Mutations in a minibinder against a Spirochaetales NADH dehydrogenase

The target is NADH dehydrogenase from Spirochaetales, possibly a single domain of it: MTTITVCMGSSCYSKGNSQNAEIIQRFIKNNNLTDTVVVKGSLCSEQCKLGPNIKINDKFFSNVLPETIEGLLERELGINK

The starting minibinder is: SFGFPEPLEIEDEKGKLKLVFFQKDSVDEEGREVIVQRFYKSKEDKEPLAEQVIPKSEIKSPEDLAKYFEELLARVRKKL

Backbone model:
């Protein structure tokens, strides 16, 4: 079970994490990962200065942009064709 | 697009506040495009703790949408 946490604090939200959350959910659905990956939001604001922030299990990723997030997901979830 | 395919469970860092957030694109009664934001206490609740409908014309930047999100969250915090 993989848990992806999207920072939903004001700074992260405005820098693109609302869009990132949507992309993550669609990626999970499109790749049939709904049984193995859980997506949650976090209201943590203290790390938002590095934002937009995403956590995948124990790995923390800062400055994750909507343009680059699918590549990140492919690498971290082991999705390659 | 601003719609989530699924409601998003949201919690604070210490897990003291647990909510379910829903956001979707919609159309109001006058045919104008809007964004609907809702917070629920749980996925099983029929009634949101708070809801707002935002005309897309009022969202000129991502910061505007984030401001609306924080306003709605503040309303939820007052109820809890």
């Amino acid at each position: 079970m993989t848990t992806i946490t999207v920072c939903m604090g004001s700074s992260c939200y405005s820098k693109g994490n609302s869009q990132n959350a949507e992309i993550i959910q669609r990626f999970i659905k499109n790749n049939n990962l709904t049984d193995t990956v859980v997506v949650k939001g976090s209201l943590c604001s203290e790390q938002c200065k590095l934002g937009p922030n995403i956590k995948i299990n124990d790995k923390f990723f800062s400055n994750v942009l909507p343009e680059t997030i699918e590549g990140l997901l492919e690498r971290e979830l082991g999705i390659n064709k | 697009s601003f719609g989530f395919p699924e409601p998003l469970e949201i919690e604070d860092e210490k897990g003291k506040l647990k909510l379910v957030f829903f956001q979707k694109d919609s159309v109001d009664e006058e045919g104008r495009e809007v964004i609907v934001q809702r917070f629920y206490k749980s996925k099983e609740d029929k009634e949101p703790l708070a809801e707002q409908v935002i005309p897309k014309s009022e969202i000129k930047s991502p910061e505007d949408l984030a401001k609306y999100f924080e306003e709605l969250l503040a309303r939820v915090r007052k109820k809890l």

The structures and binding effects described here all come from prediction, not measurement.

With F to N at position 2, I to R at 10, A to M at 66 and F to N at 69, the binder is predicted to bind the target far less avidly. In the parent sequence, binder I10 rests on target G41 and L43, A66 on target Y13 and S14, and F69 on target M8, Y13 and L43, while F2 grazes target E22. The mutant cannot be placed reliably on the target. Arginine and asparagine may suit this largely nonpolar surface poorly, but no mutation can be singled out, and none is kept.

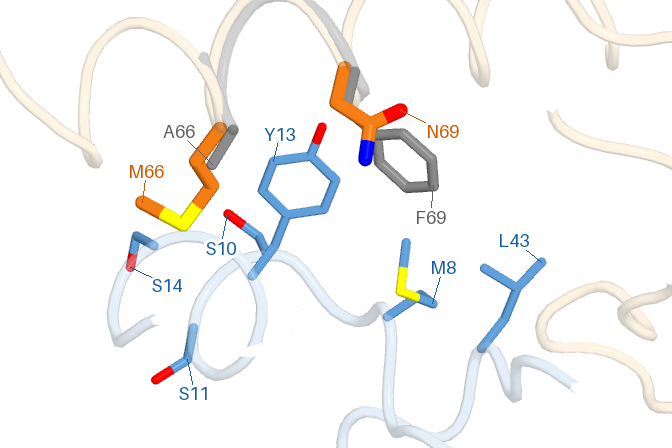
A to M at 66 and F to N at 69, overlaid on the parent pose near target M8, Y13, S14 and L43, with old side chains gray, new ones orange and target residues blue. These views use one predicted model apiece and draw its polar contacts as dashes; the discussion ignores those that don't recur across predictions.

In simulations of the complex, the mutant with F to I at position 69 is predicted to bind less favorably than the parent sequence. This helix residue still meets target Y13 but loses target M8 and L43, and binder Q23 loses its hydrogen bond to Y13. The shorter, branched side chain probably cannot span the patch, and the mutation is dropped.

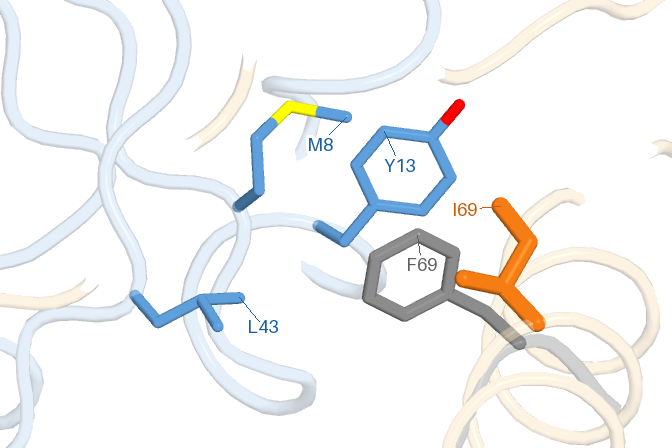
F to I at 69, with target M8, Y13 and L43.

Should the binder carry S to R at position 1 and E to S at 11, its affinity is expected to hold steady. Arginine gives up the hydrogen bond from binder S1 to target E22. Position 11, in the first strand, keeps its hydrogen bonds to target G41 and L43, which join backbone to backbone and need no glutamate. The parent sequence stays.

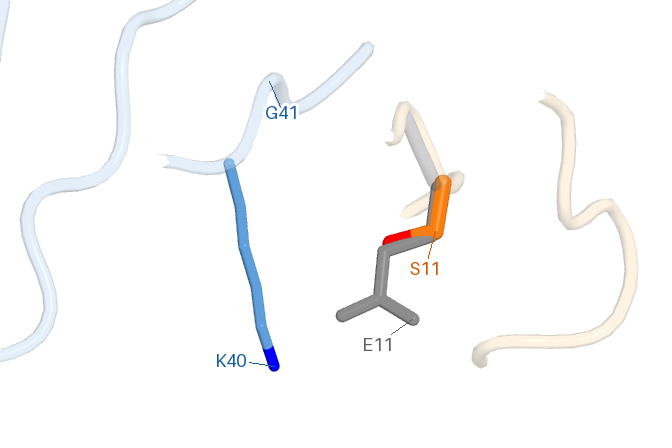
E to S at 11, with target K40 and G41.

The mutant with E to Y at both positions 6 and 9 is predicted to bind about as well as the parent sequence. Binder Y6 lies against target Q25 and Y9 against target K40, both keeping their backbone hydrogen bonds, and the backbone of binder P7 now bonds to Q25. Binder F4, however, leaves target A21, and binder L8 leaves target G41. Gains and losses may cancel, and neither tyrosine is kept.

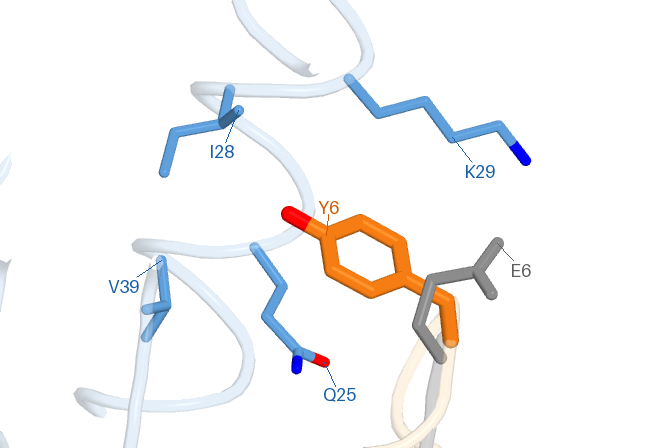
E to Y at 6, with target Q25, I28, K29 and V39.

In the mutant with E to L at position 13, the binder's modelled hold on the target is essentially unchanged. Leucine touches target C44 as glutamate does, and removes a negative charge near target E46. That repulsion seems to cost little in this loop, and the parent sequence stands.

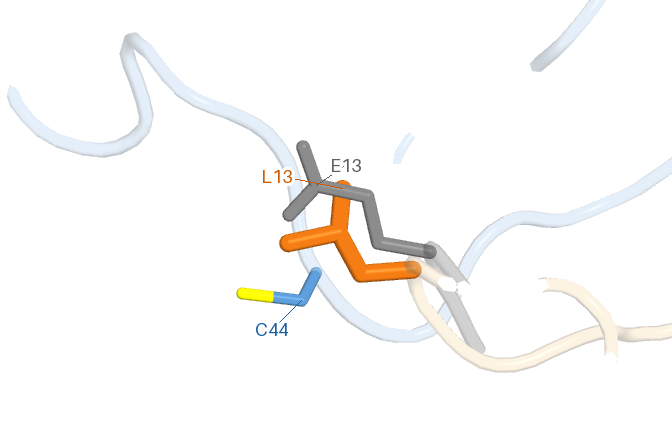
E to L at 13, with target C44.

With S to K at position 1, P to L at 7, E to H at 11 and E to K at 70, the binder is expected to bind much as before. Binder H11 leans on target K40, the L7 backbone bonds to target Q25, and binder Q23 bonds to target S18. The lysines forfeit hydrogen bonds to target E22 and the target S10 backbone, perhaps offsetting those gains. None of these mutations is retained.

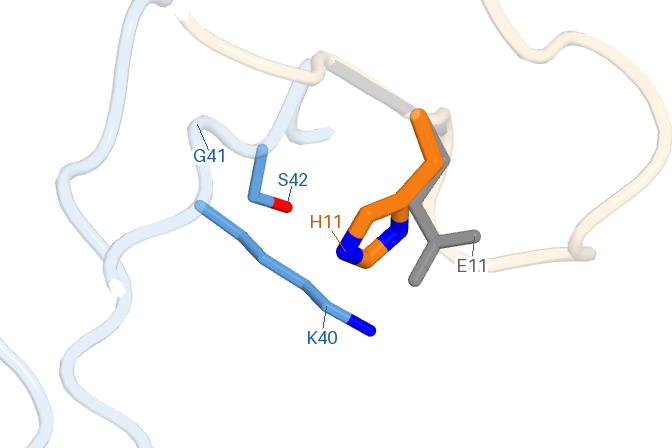
E to H at 11, with target K40, G41 and S42.

In simulations, the mutant with F to N at position 2 and F to M at 4 is predicted to bind more favorably than the parent sequence. Position 2 only brushes target E22 either way. Binder F4 sits against target A21 and E22, whereas M4 merely skims target E22 and Q25. The contacts do not explain the gain, though this loop evidently can do without its aromatic rings. Both mutations enter the parent sequence.

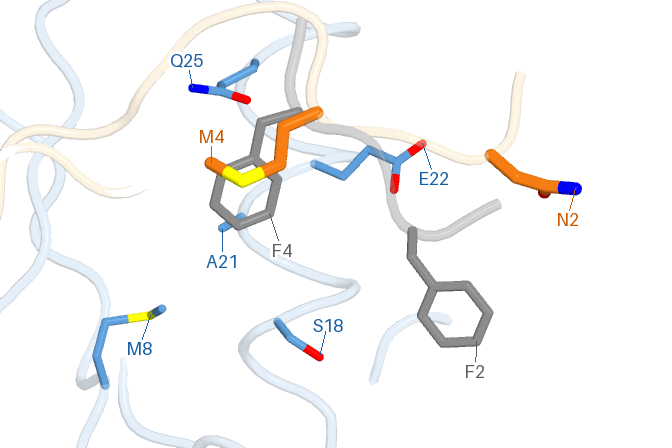
F to M at 4 and F to N at 2, with target A21, E22 and Q25.

Should the binder carry E to T at position 11, E to W at 13, P to H at 62 and A to L at 66, its predicted affinity falls steeply. Threonine preserves the backbone pairing but loses the salt bridge that E11 makes with target K40 in the current parent sequence. Binder W13 meets target S45 instead of C44. In the helix, H62 stays on target S14 and L66 extends to target S10, while binder E63 and E70 stop packing against S14 and S10, respectively. Leucine may wedge the helix out of position, although its effect is not isolated. The mutant is discarded.

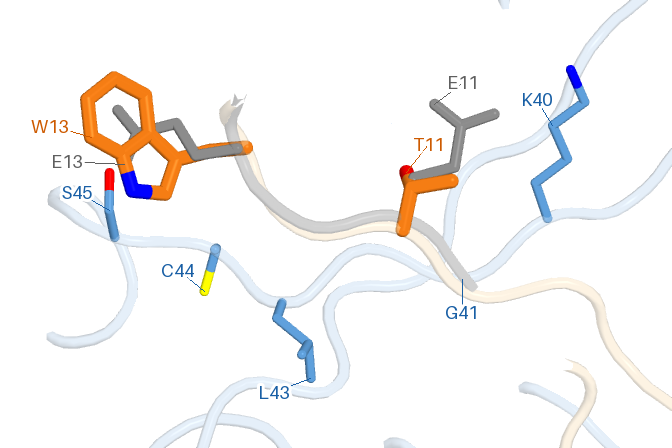
E to T at 11 and E to W at 13, with target K40, G41, L43, C44 and S45.

The mutant with F to K at position 69 is predicted to bind the target better. Lysine stays against target Y13 and trades the ring's nonpolar contacts with target M8 and L43 for a hydrogen bond to the M8 backbone. Binder A66 also slips off target S14. The likely advantage is that a long, flexible chain can lie along the tyrosine while delivering an amino group to a backbone carbonyl. K69 is carried forward.

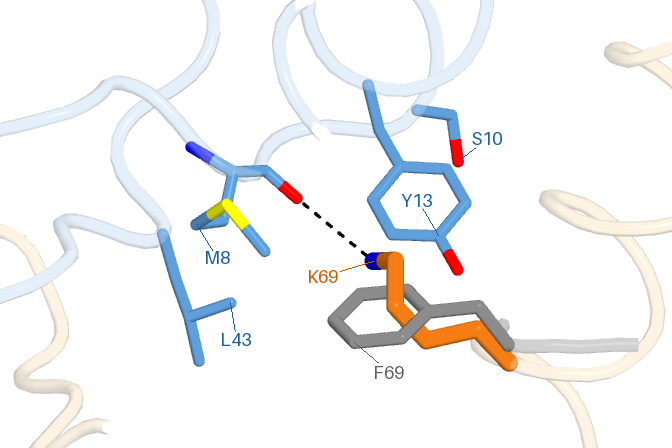
F to K at 69, with target M8, S10, Y13 and L43.

In the mutant with I to V at position 10 and K to L at 79, the binder's computed hold is about the same. Valine, a carbon shorter, still covers target G41 and L43 but misses target M8, and binder L8 loses target G41. Position 79 makes no lasting contact in either form. A smaller branched residue thus seems tolerable at 10, but the parent sequence stays.

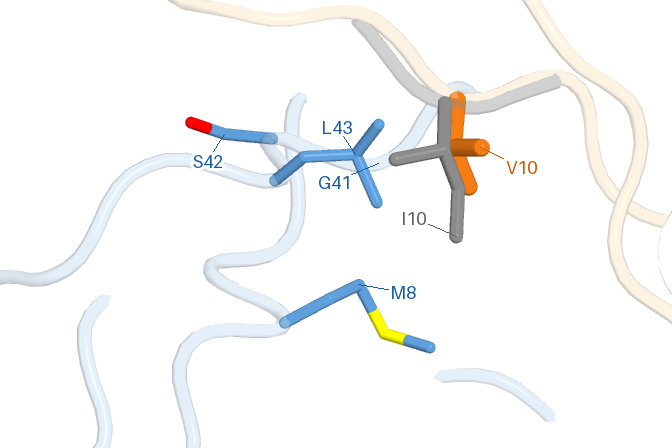
I to V at 10, with target M8, G41, S42 and L43.

With M to H at position 4 and E to K at 63, the binder is expected to bind less avidly. Histidine loses methionine's light touch on target E22 and Q25, and the hydrogen bond from binder S1 to E22 disappears. Binder K63 only grazes target S14, against which glutamate packs. Loosening at either site could account for the decline, and neither mutation is kept.

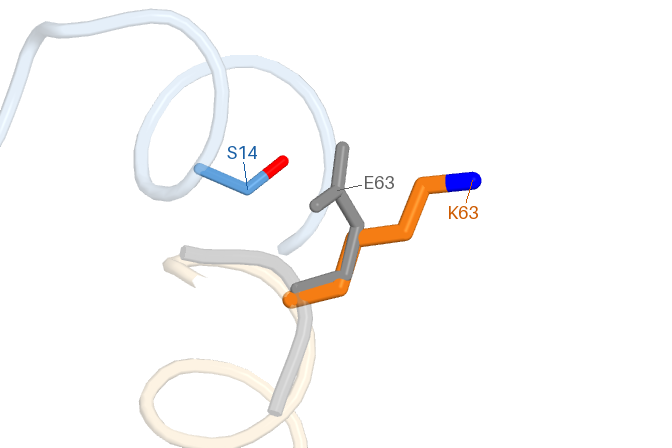
E to K at 63, with target S14.

In simulations, the mutant with K to R at position 67 and V to A at 76 is predicted to bind more favorably than the parent sequence. Neither helix position has a stable contact with the target before or after, so the contacts offer no explanation. An indirect effect on the binder's fold is possible. Both mutations are carried forward.

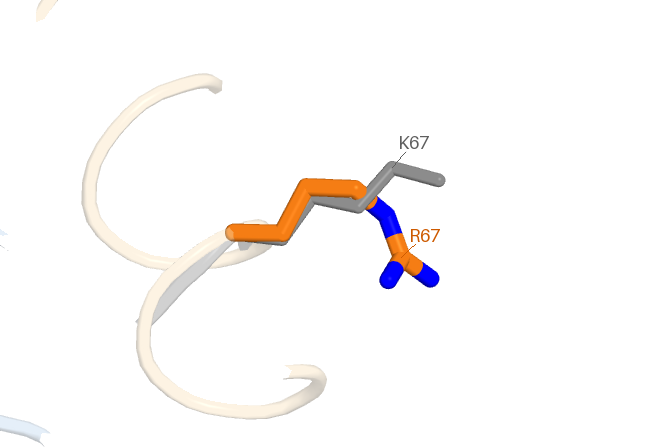
K to R at 67, with no target residue near enough to draw.

Should the binder carry E to M at position 6 and L to F at 8, its computed affinity drops sharply. Binder M6 retains the backbone hydrogen bond to target Q25. Binder L8 nestles among target M8, V39, K40 and G41, whereas phenylalanine leaves V39 and reaches target A21. The binder G3 backbone loses its bond to target R26, and binder E70 exchanges packing for a hydrogen bond at target S10. The ring may be too bulky for leucine's site, though methionine could contribute. The parent sequence stands.

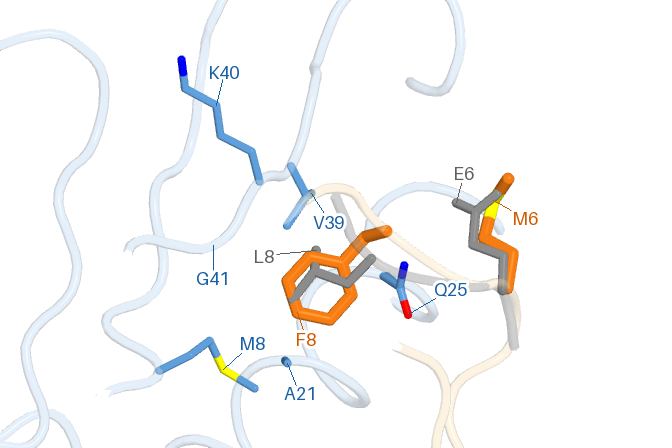
L to F at 8 and E to M at 6, with target M8, A21, Q25, V39, K40 and G41.

The mutant with E to P at position 9, S to K at 42, K to L at 43 and P to M at 62 is predicted to bind better. Binder P9 rests against target K40 and keeps the backbone bond to target G41, presumably through its carbonyl, since proline has no amide hydrogen. Binder M62 takes over the contact with target S14, while binder positions 42 and 43 remain off the interface. Binder E11 gains packing against target K40 but loses its backbone bond to target L43, and binder Q37 bonds to target Y13. Proline may stiffen the strand in a useful shape, but the credit belongs to the set, which joins the parent sequence.

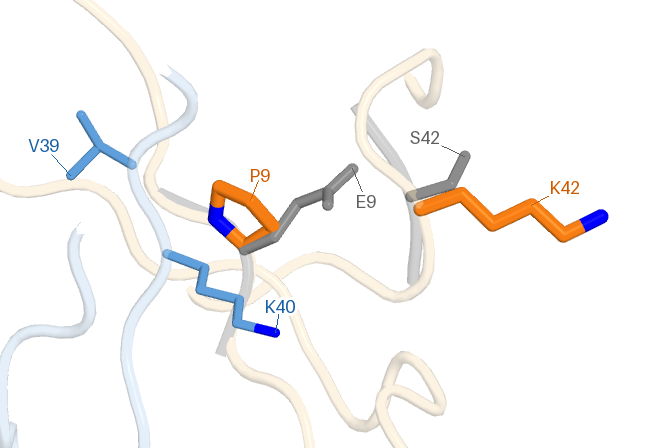
E to P at 9 and S to K at 42, with target V39 and K40.

In the mutant with G to Y at position 3, M to A at 4, A to G at 66 and K to H at 69, the binder's modelled hold is much weaker. Binder Y3 engages target E22 and Q25 in place of the backbone bond to target R26, A4 makes no stable contact, and binder P5 leaves target Q25. Binder H69 preserves lysine's contacts and adds target S10, where binder E70 swaps packing for a backbone hydrogen bond. Glycine at 66 loses target Y13 and may destabilize the helix, one of several possible causes. The mutant is dropped.

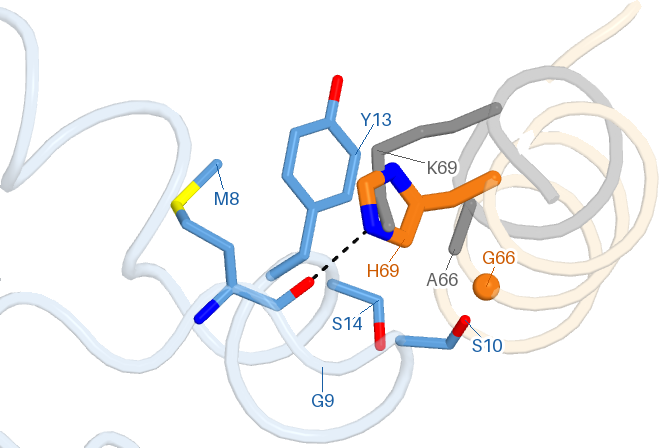
K to H at 69 and A to G at 66, with target M8, G9, S10, Y13 and S14.

With L to W at position 65 and E to L at 70, the binder is predicted to bind less avidly. Tryptophan abandons target Y13 and only brushes target Q19. Binder Q23 loses its bond to Y13, and binder P9 and E11 stop packing against target K40. Binder L70 covers target S10 and S14, binder M4 settles on target E22, and binder E11 and K18 engage target L43, but these gains apparently fail to compensate. Neither mutation is kept.

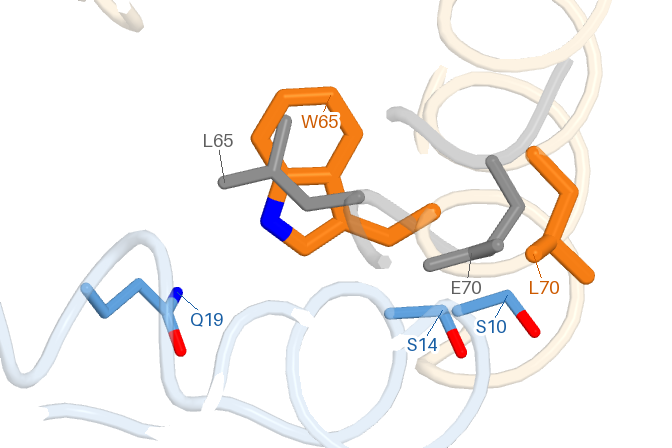
E to L at 70 and L to W at 65, with the parent binder overlaid on the new pose near target S10, S14 and Q19.

In simulations, the mutant with L to Y at position 8 and I to L at 10 is predicted to bind far less favorably than the parent sequence. Like phenylalanine, tyrosine reaches target A21 and loses target V39, and it also leaves target K40. Binder L10 misses target S42. Binder E11 and L17 gain contact with target L43, but E11 and P5 no longer pack against target K40 and Q25, respectively. The recurring pattern suggests that position 8 accommodates aromatic rings poorly, although neither ring is tested alone. The parent sequence stays.

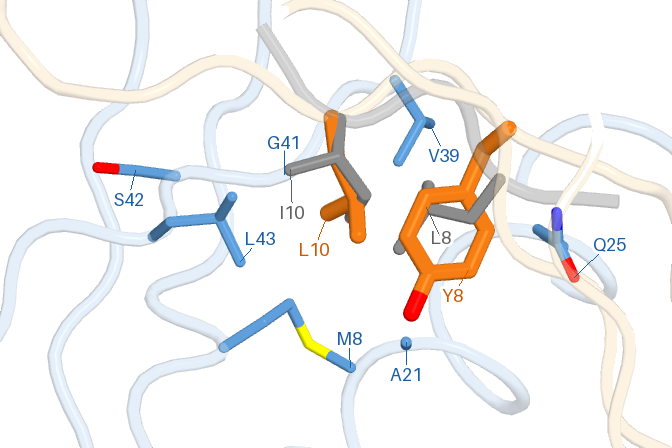
L to Y at 8 and I to L at 10, with target M8, A21, V39, G41, S42 and L43.

The best design, predicted to bind far better than the start, carries the new residues N2, M4, P9, K42, L43, M62, R67, K69 and A76: SNGMPEPLPIEDEKGKLKLVFFQKDSVDEEGREVIVQRFYKKLEDKEPLAEQVIPKSEIKSMEDLARYKEELLARARKKL

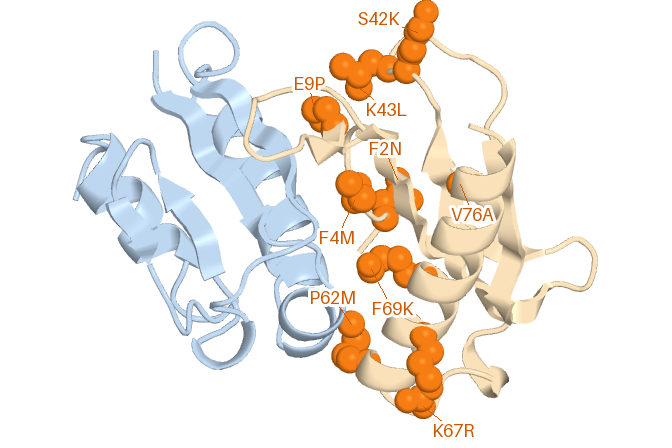
The final complex, with the target pale blue, the binder pale orange and side chains that differ from the start as orange spheres.

The predictions favor a binder strand that pairs its backbone with target G41 and lays aliphatic side chains beside it. Leucine suits position 8, against target M8 and V39, and isoleucine or valine suits position 10, against target L43. Binder P9 and E11 engage target K40, although both positions accept other residues. In the preceding loop, binder S1, G3, P5 and E6 hold target E22, Q25 and R26.

Around target Y13, the predictions favor hydrogen bonds from binder Q23 and Q37, leucine at 65, a small alanine at 66, and lysine at 69, which also reaches the target M8 backbone. Binder M62 and E70 cover target S14 and S10. The predictions disfavor isoleucine at 69 and, on the less certain evidence of combined mutations, aromatic rings at 8, tryptophan at 65, and either glycine or a bulky side chain at 66.